A largely nonpolar protein surface poses a double problem for a binder, which must cover greasy side chains while accommodating the polar groups scattered among them. The site considered here, on a fungal protein-serine/threonine kinase, mixes leucines and aromatic rings with histidines and charged residues, on helices bordered by loops. The binder is an 81-residue helical miniprotein that meets it with its second and fourth helices. All structures and binding effects described here are computational predictions, not measurements.

Target sequence: MSNYVGIICTKTRVHNVIQEAIDNAKFICQDYYFLSNPPKIELYCPTSLEFPYVPSHLHHMLFELIKNCLRATVELYGEDADSYPPIKVIVASGNEDIAIKISDEGGGISRSALEKVWTYMYTTADNTPDLEDSFDQTDFKAPLAGFGYGLPLSRLYARYFGGDLKIISMENYGTDAYLHLSRLSDSEEPLC

Starting binder sequence: QSARETFREILEVIREIREEYPDDDDVQELLSILEAIAEESGSIEDLEFILNILKMFFNGKITFAELLTKVFFFVFFRINR

This is the structural model for those sequences.
Amino acid sequence: MSNYVGIICTKTRVHNVIQEAIDNAKFICQDYYFLSNPPKIELYCPTSLEFPYVPSHLHHMLFELIKNCLRATVELYGEDADSYPPIKVIVASGNEDIAIKISDEGGGISRSALEKVWTYMYTTADNTPDLEDSFDQTDFKAPLAGFGYGLPLSRLYARYFGGDLKIISMENYGTDAYLHLSRLSDSEEPLC
Amino acid sequence: QSARETFREILEVIREIREEYPDDDDVQELLSILEAIAEESGSIEDLEFILNILKMFFNGKITFAELLTKVFFFVFFRINR
Repeated sequence: MSNYVGIICTKTRVHNVIQEAIDNAKFICQDYYFLSNPPKIELYCPTSLEFPYVPSHLHHMLFELIKNCLRATVELYGEDADSYPPIKVIVASGNEDIAIKISDEGGGISRSALEKVWTYMYTTADNTPDLEDSFDQTDFKAPLAGFGYGLPLSRLYARYFGGDLKIISMENYGTDAYLHLSRLSDSEEPLC
Repeated sequence: QSARETFREILEVIREIREEYPDDDDVQELLSILEAIAEESGSIEDLEFILNILKMFFNGKITFAELLTKVFFFVFFRINR
């Protein structure tokens, strides 16, 4: 109550929200692939960092991006790998915004696939787009296939509220997502 | 049958909103996303939800930010359930 103006929490505890998104994404990934040892996700964020934002919106954007990283990592190295390269989430605070970098070593996205990532019909699962007539992977890939709108929708959301979402990928190595979020205030037209 | 009628209503409301906001790139982009989702949907419940939030926006009962948020949650929960 005291920390809220409408749906905006004026003191959103960024570390805690992102950690919850990490935990939720790991749980779904571990469950889907039956992993005994899921990829590690290293979070570099000051535990005291507060930022005026909508906590559920931050959670869902991070959850989407981290799921993509986990999927890419497990699909590249296999469900039976002894270890995976870690996914790294780095948060930096500026005067007007925060920047969140989510990095994986999940094999990257080709330049042509990267251009398609922003289309409303594309999924990040290049290896299995429409060959699912004999396919056994439905839930995790199905969300990515049916959630092919997640990246363009997240970018639209970020941009509408003064931020941005950019993807930089190195084919055969990994992908970096850069999420810029502007602090929200009661002067934002649609939130009040 | 009913799904088909609902889809046609979605397209009509989208057309009306596009005409109301011809120079608003954010509105146009979200409408394109919703059109694509509706086109691929086989669920009458999904189509009725999409139609309802579009009508709420068109009739001024919710703002664009509220519409965007409802779409974001809709996509999130449909994919991750």

Each variant is made from the incumbent, the best design up to that point, and is compared with it. Changes are always made in the binder.

The first variant has proline in place of Asp26 and alanine in place of Phe64, and it is a far poorer predicted binder. In the starting design, Asp26 on helix 2 rests against the target's Leu156 and Tyr160, and Phe64 on helix 4 also lies against Tyr160. The variant cannot be placed on the target with confidence, so its contacts are unknown. Alanine gives up an aromatic ring and proline restricts the backbone, and either could be responsible. The starting design remains the incumbent.

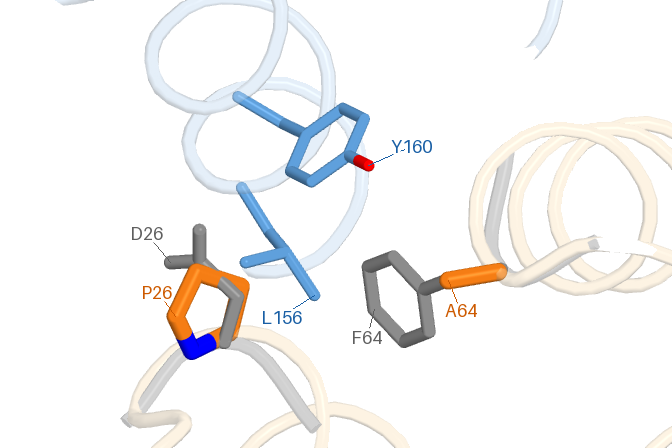
Proline in place of Asp26 and alanine in place of Phe64, laid onto the earlier design's pose near Leu156 and Tyr160, with old side chains gray, new ones orange and target residues blue. Dashes in these pictures mark polar contacts in a single prediction; the text goes by what most predictions agree on, which may be fewer bonds.

With serine in place of Ala36 and glutamine in place of Glu66, the design scores above the incumbent. Ala36 on helix 2 packs against the target's Tyr149, whereas serine only grazes Tyr149 and Met121. On helix 4, Glu66 hardly reaches the target's Pro190, but glutamine lies along Pro190, Leu191 and Cys192 and hydrogen-bonds to the Cys192 backbone. The binder's Ile33 also gains the target's Pro152. A neutral amide plausibly suits this acidic tail better than a carboxylate does, although the two changes are not tested apart. Both are carried forward.

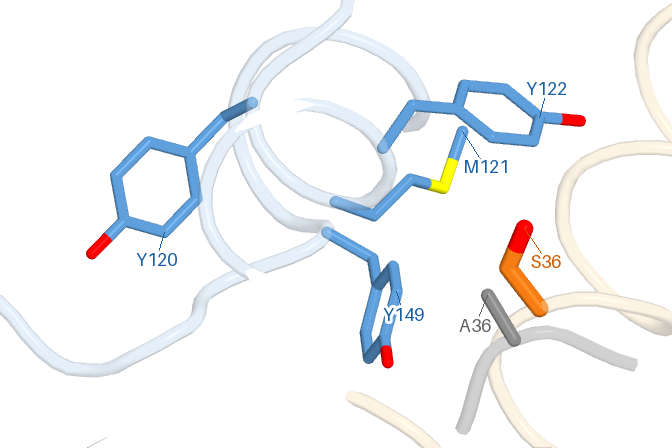
Serine in place of Ala36, with the target's Tyr120, Met121, Tyr122 and Tyr149.

Phenylalanine in place of Asp26, together with aspartate in place of Ser32, gives a better predicted binder. The ring keeps the contacts with the target's Leu156 and Tyr160 and adds Arg159. It probably matches the leucine and tyrosine better than a charged group that is costly to strip of water. Position 32, also on helix 2, has no lasting contact with either side chain in this comparison, though an effect of its new charge cannot be excluded. This variant becomes the incumbent.

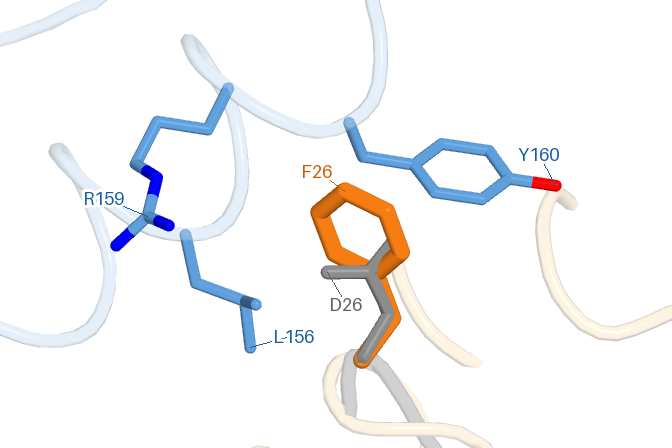
Phenylalanine in place of Asp26, with the target's Leu156, Arg159 and Tyr160.

A variant with serine in place of Gly42 and aspartate in place of Glu45 scores about level with the incumbent. Position 42 lies in a loop and position 45 in helix 3, and neither engages the target consistently before or after. Modest changes away from the interface would be expected to matter little, and these are not retained.

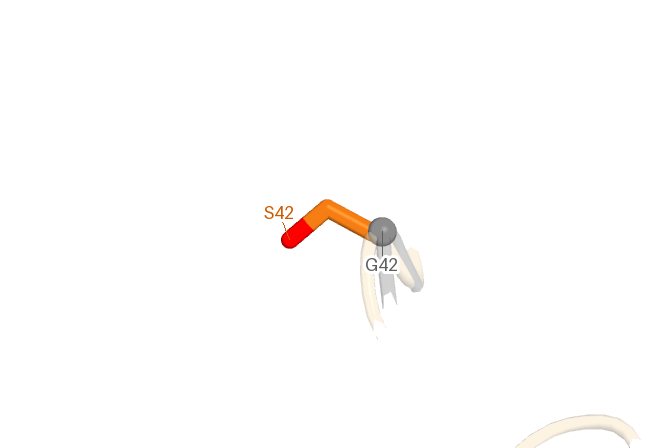
Serine in place of Gly42, with the old binder laid onto the new pose and no target residue near enough to be drawn.

Methionine in place of Phe72 and aspartate in place of Phe73, neighbors on helix 4, make a variant that is superior by the score. Phe72 touches the target's His57, His60, Met61, Leu153 and Tyr157, and the slimmer methionine keeps His57, Leu153 and Tyr157. Phe73 has no stable partner in the incumbent, whereas aspartate forms a hydrogen bond with the target's His57. The binder's Ala65 loses touch with the target's Tyr160. Exchanging an idle hydrophobic ring for a polar group with a partner is a plausible source of the gain, but the result belongs to the pair. Both changes pass into the incumbent.

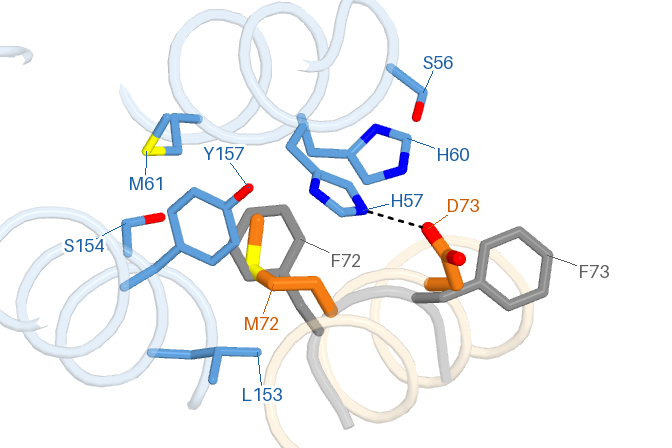
Methionine in place of Phe72 and aspartate in place of Phe73, with target residues including His57, His60, Met61, Leu153 and Tyr157.

Lysine in place of Ser36, combined with arginine in place of Met72, yields a poorer predicted binder. In the incumbent's model, Ser36 sits against the target's Tyr120 and Tyr149 and makes a backbone hydrogen bond with Tyr149; lysine retains only the packing on Tyr149. Arginine keeps the target's Leu153 and Tyr157, trades His57 for His60 and hydrogen-bonds to Ser154. That bond may not repay the cost of putting a charge among nonpolar side chains, and the contacts lost at position 36 may also count. The incumbent stands.

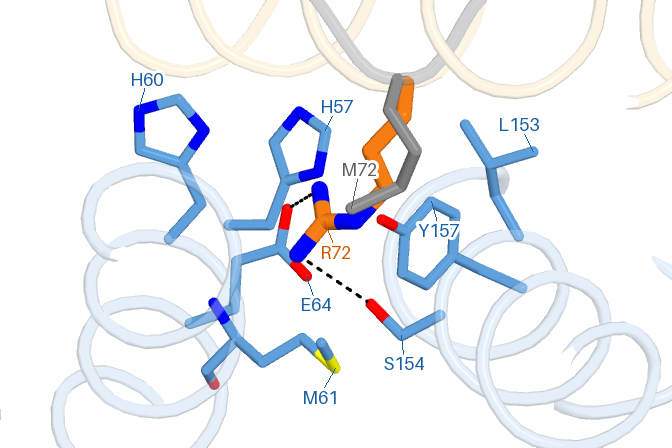
Arginine in place of Met72, with target residues including His57, His60, Leu153, Ser154 and Tyr157.

When phenylalanine returns in place of Met72 and leucine stands in place of Ile79, the score is essentially unchanged. The ring recovers the target's His60 and Met61. Near the end of helix 4, leucine settles against the target's Tyr149, which Ile79 only brushes. These extra contacts bring no evident benefit, and neither change is kept. Position 72 appears to accept either hydrophobic residue, which suggests that Asp73 supplied more of the earlier gain than Met72 did.

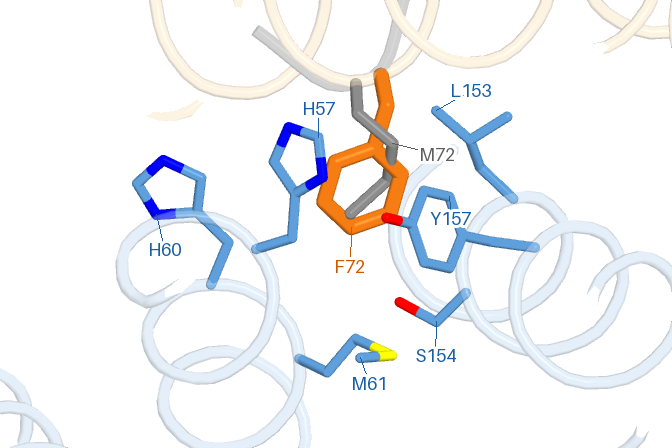
Phenylalanine in place of Met72, with target residues including His57, His60, Met61, Leu153 and Tyr157.

The variant with threonine in place of Val75 and tyrosine in place of Asn80 scores far below the incumbent. Threonine still meets the target's Leu153 from helix 4, but it carries a hydroxyl where valine has a methyl group. Asn80 touches the target's Phe63 and hydrogen-bonds to Lys67; tyrosine keeps Phe63 and reaches the target's Ile28, without the hydrogen bond. The binder's Gln66 also loses its packing on the target's Cys192. A polar group against leucine, or a bulky ring at the helix end, could underlie the decline. Both changes are discarded.

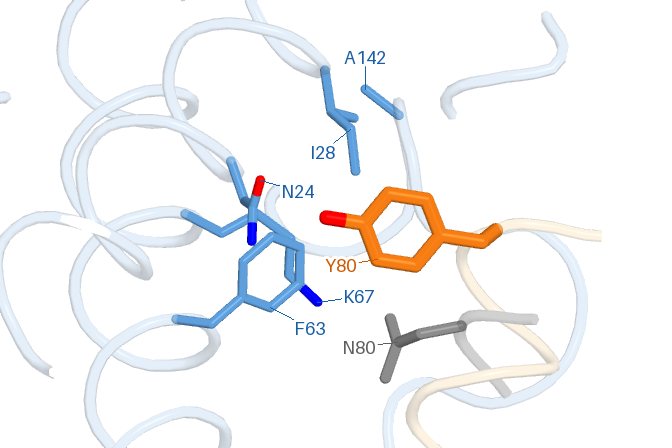
Tyrosine in place of Asn80, with target residues including Ile28, Phe63 and Lys67.

Aspartate in place of Glu40 and asparagine in place of Gln66 leave the design neither a better nor a poorer predicted binder. Each side chain is shortened by one methylene and keeps its functional group. Asp40 on helix 2 preserves the hydrogen bond to the target's Tyr149. Asn66 preserves the bond to the Cys192 backbone and the contact with Leu191, although it no longer packs on Cys192. Nearby, the binder's Ala65 exchanges the target's Glu189 for Tyr160, and its Thr69 gains Leu191. The functional group seems to matter more than length here. The incumbent is unchanged.

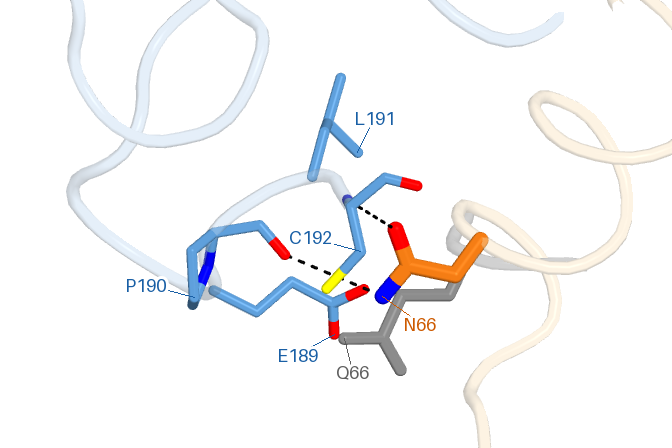
Asparagine in place of Gln66, with the target's Glu189, Pro190, Leu191 and Cys192.

With methionine in place of both Leu30 and Leu68, the design is markedly inferior by the score. Leu30 on helix 2 and Leu68 on helix 4 converge on the target's Leu156, and Leu68 also covers Tyr157 and Tyr160. Met30 adds Tyr157, while Met68 leaves Leu156 for His57 and makes a backbone hydrogen bond with Tyr157. The binder shifts: its Thr69 and Asp73 gain hydrogen bonds to the target's His57 and His60, but its Ile33 loses Pro152 and its Ala65 loses Phe161 and Glu189. Since both replacements are hydrophobic, the branched shape of one or both leucines probably matters. The leucines stay.

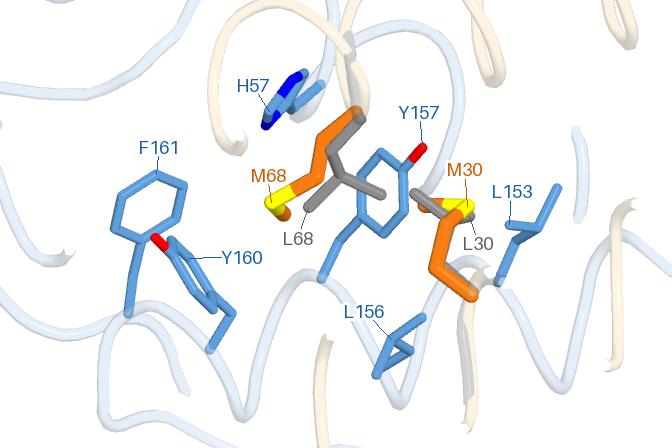
Methionine in place of Leu68 and Leu30, with the old binder laid onto the new pose and target residues including His57, Leu156, Tyr157 and Tyr160.

Leucine in place of Ile44 and glycine in place of Asn80 produce a variant that scores on a par with the incumbent. Position 44 in helix 3 stays clear of the target. Glycine gives up the contacts with the target's Phe63 and Lys67, and the binder moves, at no apparent cost. Asn80 thus looks dispensable, so the earlier decline more likely reflects the introduction of Thr75 or Tyr80 than the lost hydrogen bond. Neither change is adopted.

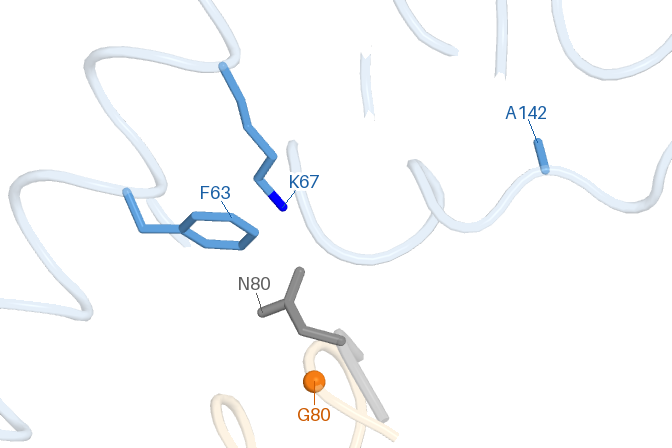
Glycine in place of Asn80, with the target's Phe63, Lys67 and Ala142.

A design carrying glutamate in place of Asp32 and glutamine in place of Leu68 is a much poorer predicted binder. Asp32 lies against the target's Tyr120 in the incumbent's model, and glutamate scarcely touches it. Gln68 keeps the target's Tyr157 and Tyr160, with a backbone hydrogen bond to Tyr157, but loses Leu156. The binder's Gln66 gives up its hold on the target's Leu191 and the Cys192 backbone, and its Ala65 loses Glu189. New hydrogen bonds to the target's His57 and His60 do not compensate. Both replacements of Leu68 lose Leu156 and accompany a large decline, which points to this leucine as an anchor, although neither is tested alone. The incumbent is retained.

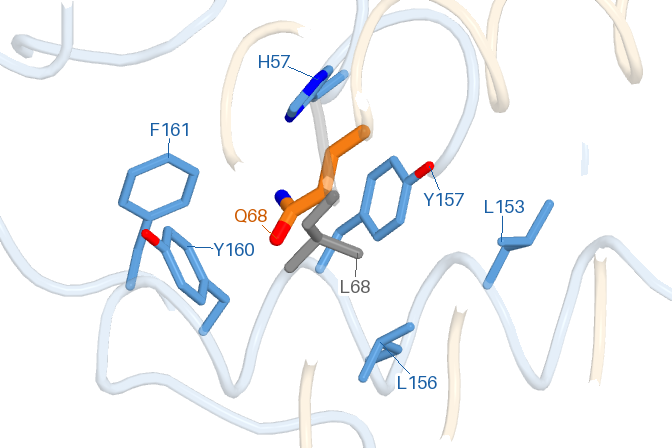
Glutamine in place of Leu68, with target residues including Leu156, Tyr157, Tyr160 and Phe161.

Serine in place of Asp73, paired with methionine in place of Phe76, scores below the incumbent. Serine lacks the hydrogen bond to the target's His57 and only skims His60. One turn along helix 4, Phe76 lies on the target's His59 and His60, whereas methionine meets His60 and Phe63. The histidines thus lose both a carboxylate partner and an aromatic neighbor, and either loss may explain the result. The variant is set aside.

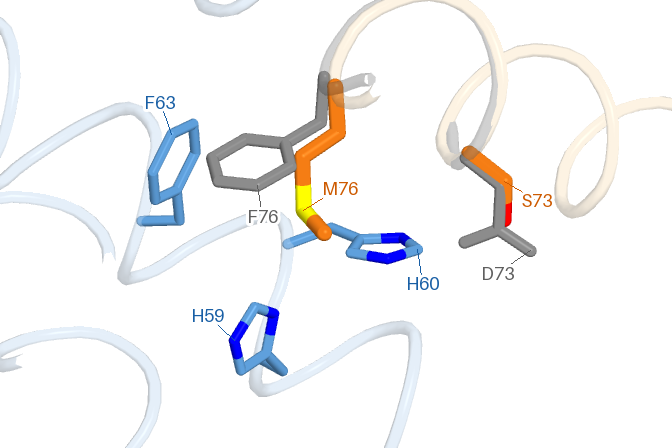
Methionine in place of Phe76 and serine in place of Asp73, with the old binder laid onto the new pose beside the target's His59, His60 and Phe63.

With glutamate back in place of Gln66 and glutamine in place of Thr69, the variant is inferior by the score. Glutamate makes only glancing contact with the target's Leu191 and Cys192, and the hydrogen bond to the backbone disappears. Gln69, like threonine, rests on the target's His57. The binder shifts, its Asp73 switches from the target's His57 to His60, and its Ala65 loses Glu189. The result agrees with a preference for a neutral amide at position 66, though the longer residue at 69 may contribute. Neither change is carried forward.

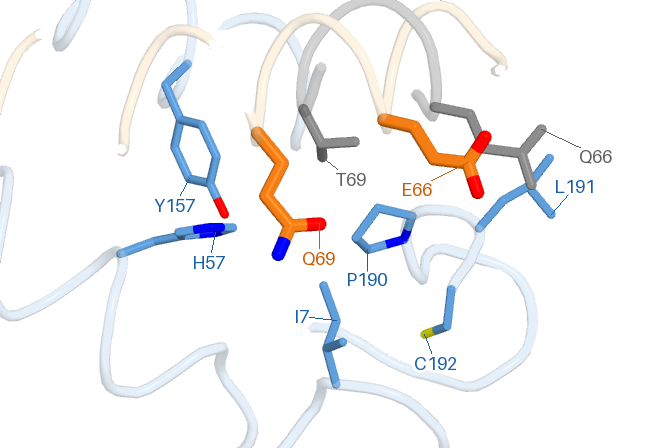
Glutamine in place of Thr69 and glutamate in place of Gln66, with target residues including His57, Pro190, Leu191 and Cys192.

Glycine in place of Ala65 and glutamate in place of Asp73 make no appreciable difference to the score. Alanine packs against the target's Phe161 and Glu189; glycine instead forms a backbone hydrogen bond with Glu189, which the binder's Thr63 now also engages. Glu73 keeps the hydrogen bond to the target's His57 and lies against its side chain, suggesting that either carboxylate serves. The incumbent is left as it is.

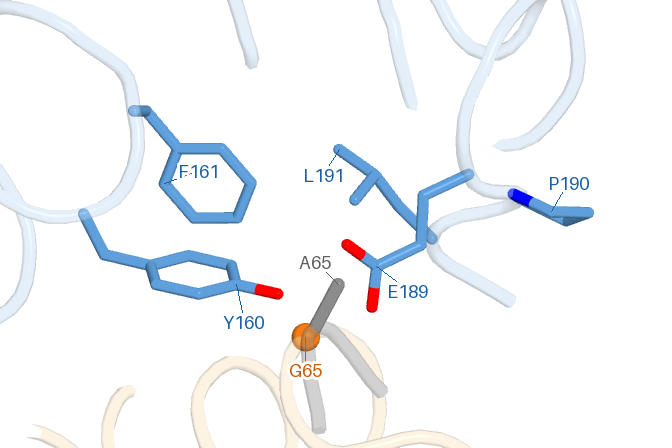
Glycine in place of Ala65, with target residues including Tyr160, Phe161 and Glu189.

The variant with leucine in place of Phe26 and tryptophan in place of Ile33 scores well below the incumbent, by a large margin. Leucine retains the target's Tyr160 but loses Leu156 and Arg159. Ile33 on helix 2 fits against the target's Tyr120, Pro152 and Leu153; tryptophan trades Pro152 for Tyr149 and hydrogen-bonds to its backbone. The binder is displaced, its Ser36 loses the target's Tyr149, and its Ala65 loses Glu189, while helix 4 gains hydrogen bonds to His57 and Tyr157. The indole may be too large for this position, and the reduced coverage at position 26 may add to the cost. Both changes are dropped.

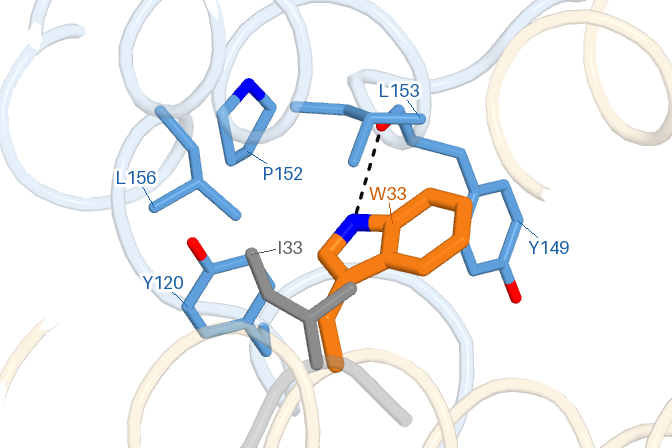
Tryptophan in place of Ile33, with target residues including Tyr120, Tyr149, Pro152 and Leu153.

The best design overall carries Phe26, Asp32, Ser36, Gln66, Met72 and Asp73. It is a far better predicted binder than the starting design, and its interface is modelled with confidence.

Final binder sequence: QSARETFREILEVIREIREEYPDDDFVQELLDILESIAEESGSIEDLEFILNILKMFFNGKITFAQLLTKVMDFVFFRINR

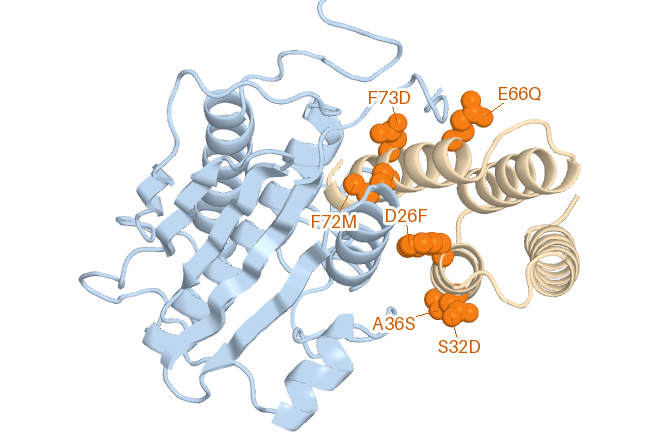
The final complex, with the target pale blue, the binder pale orange and the side chains that differ from the start shown as orange spheres.

The predictions favor a closely fitted hydrophobic center over the target's Leu153, Leu156, Tyr157 and Tyr160. The binder supplies it with aromatic rings at positions 26 and 64, branched aliphatic residues at 30, 33, 68 and 75, and methionine or phenylalanine at 72. Around this center they favor a neutral amide at 66 for the backbone of the target's tail, a carboxylate at 73 for His57, and a ring at 76 against His59 and His60. Beside the target's Tyr149, a small residue at binder position 36 and either carboxylate at 40 fit well. Binder positions 42, 44, 45, 65, 79 and 80 appear to tolerate the modest changes tried, tyrosine at 80 being suspect. Because every change is tested with a partner, these assignments are inferences. On that basis, the predictions argue against polar or charged groups in the center, a bulky ring at 33, a negative charge at 66 and replacement of the central leucines, even when such changes bring new hydrogen bonds.